# Mutating a minibinder against a DUF551 domain-containing protein

Target, a DUF551 domain-containing protein: MAEQNEMLKIVTPMMEHVCDHLCRFPGEIERKVDLEEVCAGCQMGKYVCDILNTYNRVKQEWIPVAERLPDVPIDTEDEHCPYFNVTFLNGVVNTLQFTSDECTWFDEEGNVYNDVLAWMPLPEKYQESDKGEY

Starting binder: NKEGKEKKRKIRILRLIKEANTYLDQVREQGFSSGFISGAEKEFEELVEEAEEALKSGESKEEFKDIKEKLAILIYKMIIALLEKNNQ

A model of the two together, with the target as the first chain:
Amino acid sequence: MAEQNEMLKIVTPMMEHVCDHLCRFPGEIERKVDLEEVCAGCQMGKYVCDILNTYNRVKQEWIPVAERLPDVPIDTEDEHCPYFNVTFLNGVVNTLQFTSDECTWFDEEGNVYNDVLAWMPLPEKYQESDKGEY
Amino acid sequence: NKEGKEKKRKIRILRLIKEANTYLDQVREQGFSSGFISGAEKEFEELVEEAEEALKSGESKEEFKDIKEKLAILIYKMIIALLEKNNQ
């Protein structure tokens, strides 16, 4: 697969365990062609697809700087530039500001970093649950 | 003002072109494959042509932004490749 699917590495062994060791049909159905017909109607494949589709929908992914950079409005002053999560080449994760004016990553002290490998947006801020009864 | 901001955008693109050329020189000297070098050279040449057309016409703010981003991405590709090679 061109796209990596980490969930498939978990679900595939689970499916094989259920089908090979827990399912009654391999022990009850003598002919292979009859077993294949029963398995073709099995809901296991649907559940596996549903799991994989849900995982892909909700996962977040790092964006390599070699593919895409943040889109910050031009002429944004440094102090107003947004923060992003970054992974450095050495594997350390931190936060940095980005300016589209110079296409550079920098910290609060103005140090510039050239060894950012990937980035992603910060999560949304914490939202207090509906507690209208203060 | 509007005229000063347009001049800054042009200066920034020219700086990125010079910087990209500097890193391309380093890539040529550091023993990368001919495919990597020629790919980077081709992308650089195409972006320089786009930048020259945009600078001559002076027409699109969005075109300047797109060209600048592509130049920066090319530069980061080369920086990362150089850093990884020097760490091995």

Every structure here, and every verdict on whether binding rises, falls or holds, is computed rather than measured.

## Design 1

Do the binder mutations K68M, K77Q and I79K tend to improve or spoil predicted binding?

Result: They improve it, and this design becomes the parent, on which further mutations are made. On binder helix 3, Q77 and K79 gain hydrogen bonds to the target backbone at A66 and N114. These may outweigh the bonds lost from binder positions 68 and 76 to target S100 and C103.

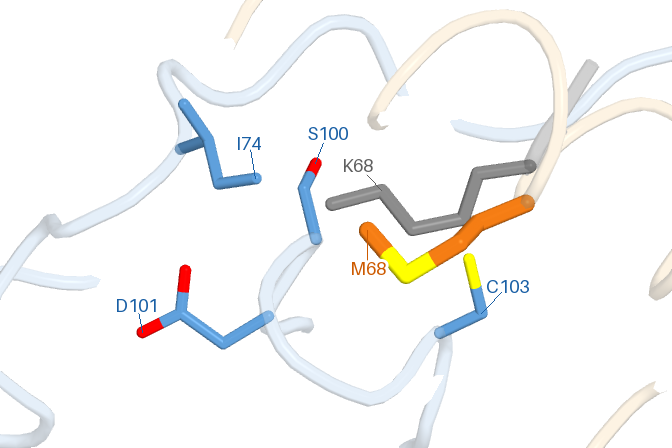
K68M near target I74, S100, D101 and C103, with the old side chain gray, the new orange and target residues blue. Only one of the repeated predictions is pictured each time, with dashes for its possible hydrogen bonds; the text follows the consensus of the predictions, so the two can differ.

## Design 2

Are R12E, Y76I and L83P bad news for predicted binding?

Result: Yes, very bad, and the parent stays. No reliable binding arrangement emerges. Reversing the charge of binder R12 removes a salt-bridge partner for target D101, Y76I takes a ring away from target V65 and L69, and proline may distort helix 3.

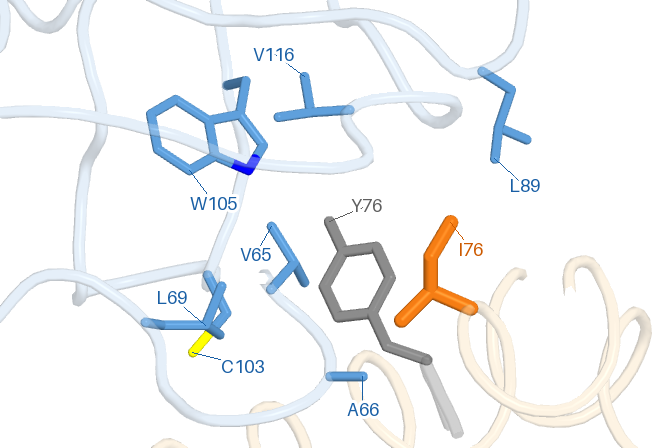
Y76I with target V65, L69 and W105.

## Design 3

Do L47I, M68K and Y76M improve modelled binding?

Result: No, they make it far worse and are dropped. Binder M76 keeps target V65 but loses L69, and binder K5 and R9 lose their packing against target D75 and I74. A hydrogen bond from binder K68 to the target's D101 backbone apparently cannot compensate. Position 47 makes no lasting contact.

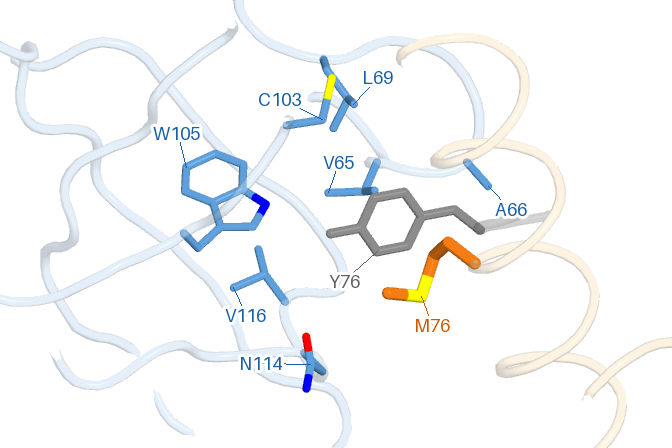
Y76M with target V65, A66 and L69.

## Design 4

Is the predicted effect of K61F, I73N and Q77N on affinity positive, negative or null?

Result: Strongly negative, so the parent stays. The binder cannot be placed with confidence. A polar asparagine probably suits target A66 and L69 less than binder I73 does, while N77 may be too short to reach the A66 backbone. K61F also alters a contact with target I74.

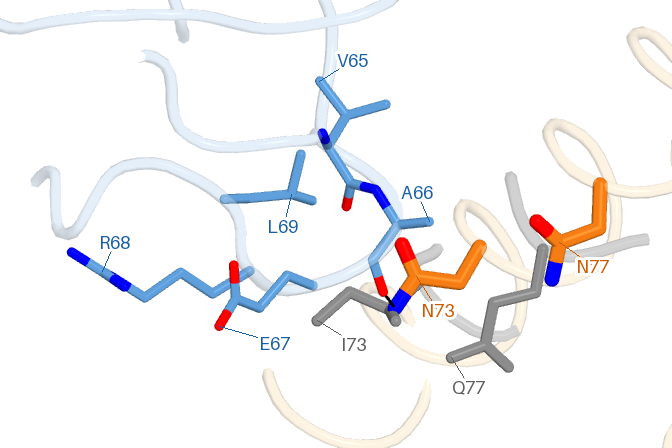
I73N and Q77N with target A66 and L69.

## Design 5

Do F64L, K65H and A72T tend to improve or spoil computed binding?

Result: They improve it, giving a new parent. Binder H65 gives up lysine's links to target D71 and V72 but still rests against I74 and S100, adding a hydrogen bond to the S100 backbone. Binder T72, a little larger than alanine, reaches target L69 as well as C103. Position 64 has no steady contact. A closer fit may explain the gain, though no mutation is isolated.

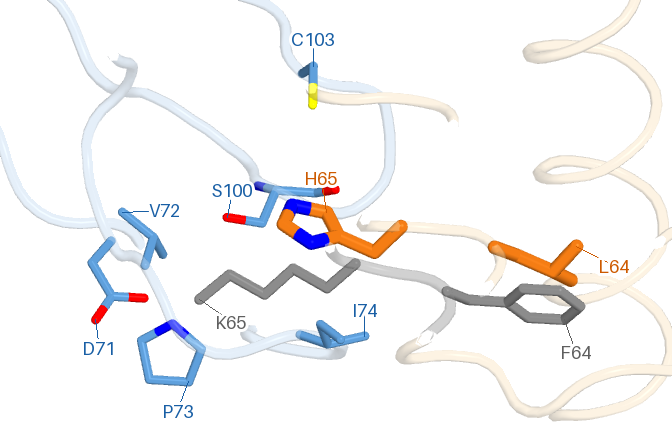
K65H and F64L with target D71, I74 and S100.

## Design 6

Are R12Y, E62Q and Y76L bad news for modelled binding?

Result: Yes, very bad, and they are discarded. The complex becomes uncertain. In the parent, binder R12 bonds to the target's E102 backbone, binder E62 touches target I74, and binder Y76 covers target V65 and A66. Disturbing any of these could contribute.

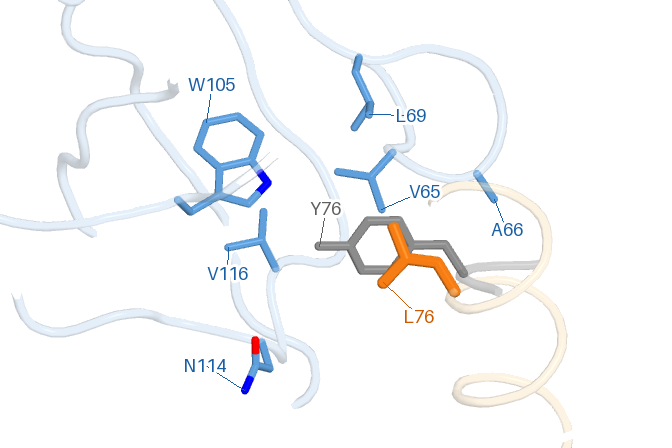
Y76L with target V65, A66 and W105.

## Design 7

Do H65L, M68L and T72W improve predicted binding?

Result: No, it is far worse, and the parent remains. No dependable pose is found. Leucine cannot make the side-chain hydrogen bond that H65 offers target S100, and tryptophan may be too bulky for the space beside target L69 and C103.

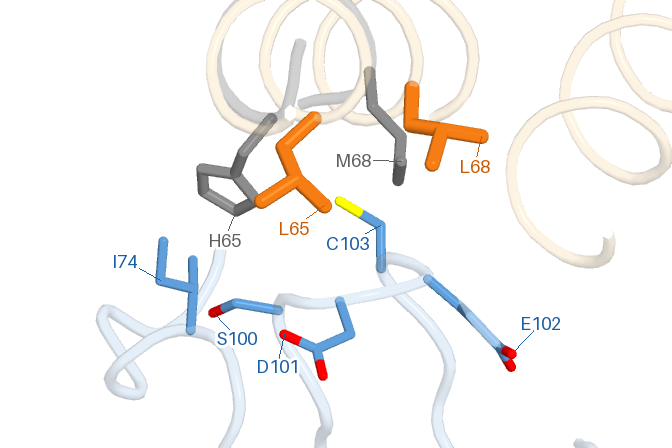
H65L and M68L with target I74, S100 and C103.

## Design 8

Is the computed effect of R9L, I73Y and L83I on affinity positive, negative or null?

Result: Strongly negative, so none is kept. The binder's placement is unresolved. R9L removes the charge that pairs with target D75, and tyrosine at binder position 73 may crowd target A66 and L69. L83I reshapes the side chain facing target L89.

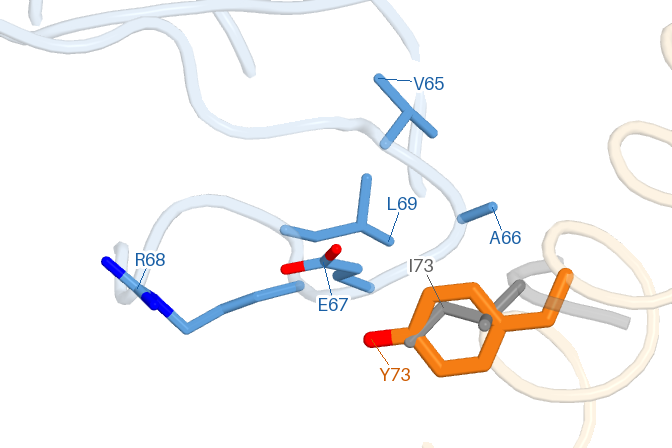
I73Y with target A66, R68 and L69.

## Design 9

Do K7E, Q77K and L83I tend to improve or spoil predicted binding?

Result: They seem to do neither, and the parent stays. Binder K77 loses the hydrogen bond to target A66 but still lies against it, binder I83 keeps target L89, and position 7 has no steady contact. The tolerance of L83I here suggests that design 8 suffers mainly from its other mutations.

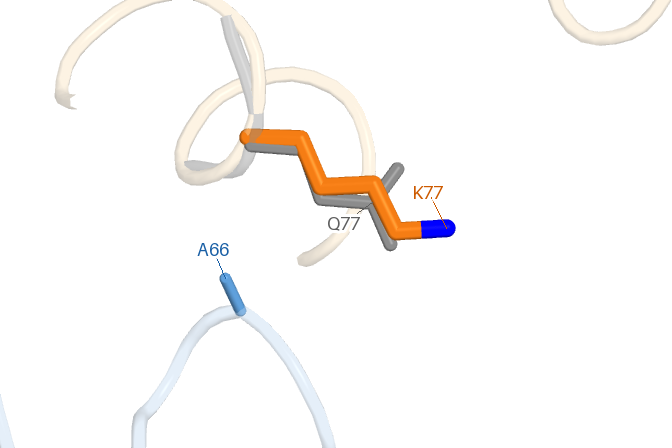
Q77K with target A66.

## Design 10

Are R15E, T72A and Y76M bad news for computed binding?

Result: No, neither good nor bad, and the parent is retained. Binder A72 only grazes target L69, but binder M76 preserves the packing against target V65 and A66. Position 15 has no steady contact. New contacts, including a hydrogen bond from binder R12 to target T104, may offset the loss. Y76M also appears in design 3, so its company seems to matter.

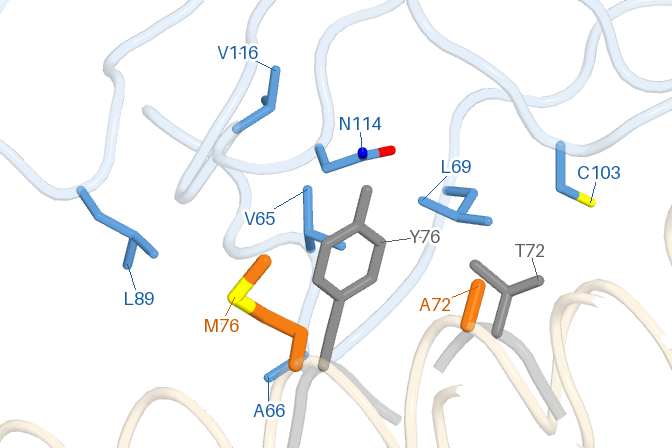
Y76M and T72A with target V65, A66, L69 and C103.

## Design 11

Do M68R, T72L and Q77L improve modelled binding?

Result: No, they make it far worse and are dropped. No convincing complex is predicted. Arginine and leucine may fit poorly where binder M68 and T72 meet target C103, and the L77 side chain cannot hydrogen-bond to target A66.

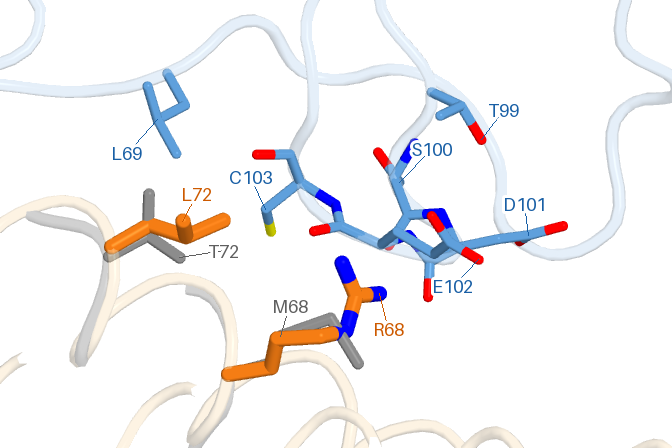
M68R and T72L, laid onto the parent's pose, with target L69, D101 and C103.

## Design 12

Is the predicted effect of K5E and R9H on affinity positive, negative or null?

Result: Strongly negative, and the parent stays. On its helix 1, K5 and R9 both form salt bridges with target D75, and K5 also pairs with target E77. Binder E5 instead puts a negative charge beside D75, H9 makes no lasting contact, and M68 loses its packing. This acidic target loop appears to favor positive partners.

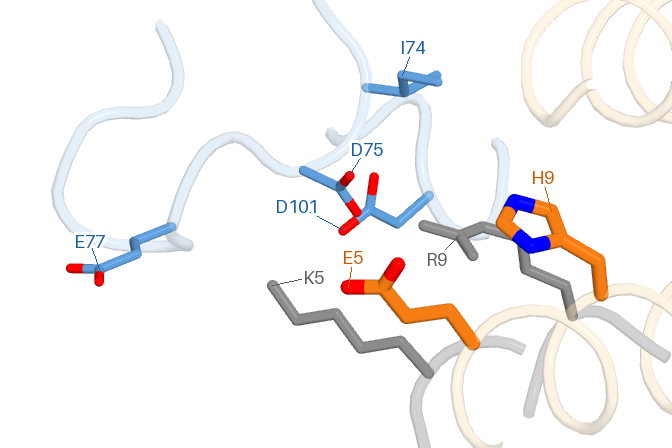
K5E and R9H with target D75 and E77.

## Design 13

Do M68V and E69I tend to improve or spoil computed binding?

Result: They spoil it badly and are not kept. Binder M68 lies along target D101, E102 and C103, whereas the shorter valine reaches only C103. Binder position 69 merely brushes the target either way. Lost reach is a plausible cause, though E69I may share the blame.

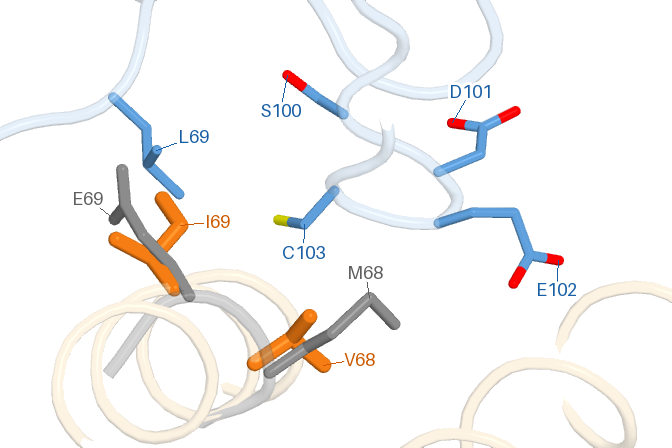
M68V and E69I with target L69, D101, E102 and C103.

## Design 14

Are E69S, I73V and Y76W bad news for predicted binding?

Result: Yes, it is worse, and the parent remains. Binder W76 spreads onto target L89, D115, V116 and L117, but binder V73, T72 and L83 lose target L69, C103 and L89, respectively. Binder S69 stays marginal. The larger ring may gain its contacts at its neighbours' expense.

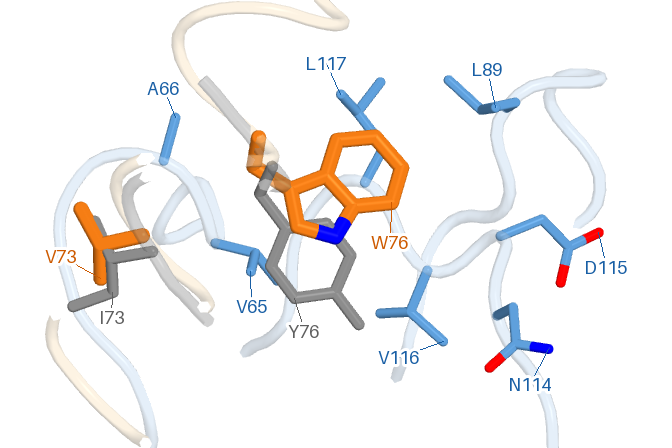
Y76W and I73V with target V65, A66, L89 and L117.

## Design 15

Do Q30N and L83Y improve modelled binding?

Result: Yes, and this design becomes the parent. Binder position 30 sits in a loop without steady target contact, while Y83 meets target L89 as leucine does. The ring may cover that hydrophobic side chain better, but no new contact explains the gain.

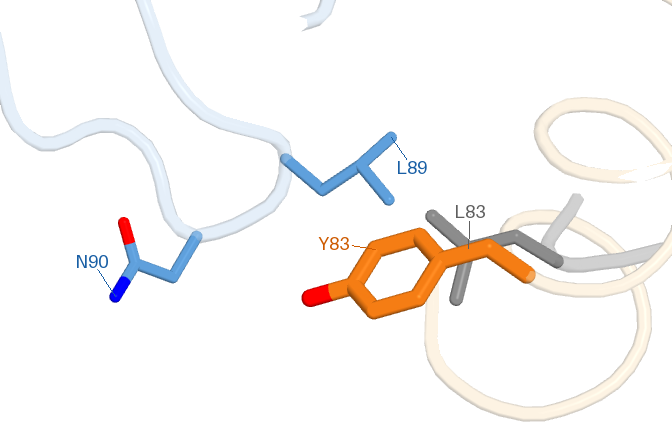
L83Y with target L89 and N90.

## Design 16

Is the computed effect of Y76F and K79Y on affinity positive, negative or null?

Result: Strongly negative, so the parent stays. Its Y76 hydrogen-bonds to target W105, and phenylalanine, lacking the hydroxyl, loses both that bond and contact with target L69. Binder Y79 touches target L89 but gives up lysine's bond to the target's N114 backbone. Either polar link could matter.

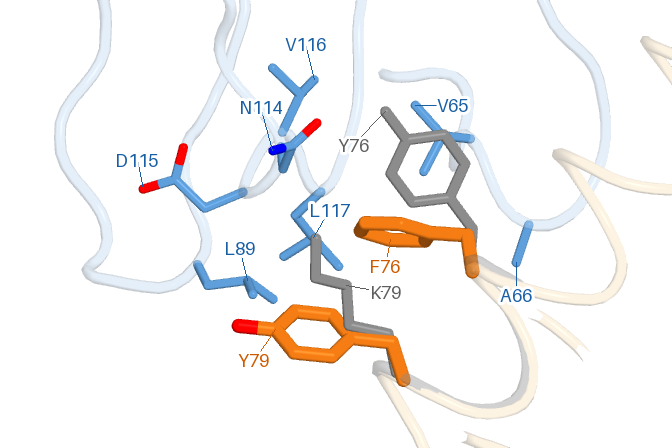
Y76F and K79Y with target V65, L89 and N114.

## What the target wants

Design 15 is the best overall, with predicted binding far better than the starting binder's. It carries Q30N, F64L, K65H, K68M, A72T, K77Q, I79K and L83Y.

Final binder: NKEGKEKKRKIRILRLIKEANTYLDQVRENGFSSGFISGAEKEFEELVEEAEEALKSGESKEELHDIMEKLTILIYQMKIALYEKNNQ

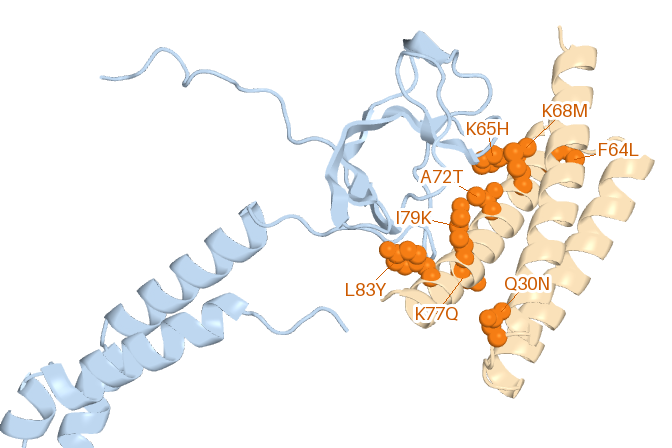
The final complex, with the target pale blue, the binder pale orange and side chains changed from the start as orange spheres.

The predictions favor a closely fitted, largely hydrophobic face on binder helix 3. Long, flexible M68 lies along target D101 to C103, modest T72 and I73 meet target L69, and I80 and Y83 cover target L117 and L89. Binder Y76 combines packing against target V65 and L69 with a hydrogen bond to W105, although methionine is tolerated in one combination.

Around this face, they favor hydrogen-bond donors at binder H65, Q77 and K79, which reach the target backbone at S100, A66 and N114, though the Q77 bond appears dispensable. They also favor positive side chains near the acidic loops, with binder K5, R9 and K61 at target D75 and binder R12 at target E102.

Because mutations come in groups, the warnings are inferences. The predictions disfavor negative charge facing those loops, a short side chain at binder position 68, bulk at 72, polar or aromatic replacements at 73, proline in helix 3, and losing the hydrogen bonds at 76 and 79 together.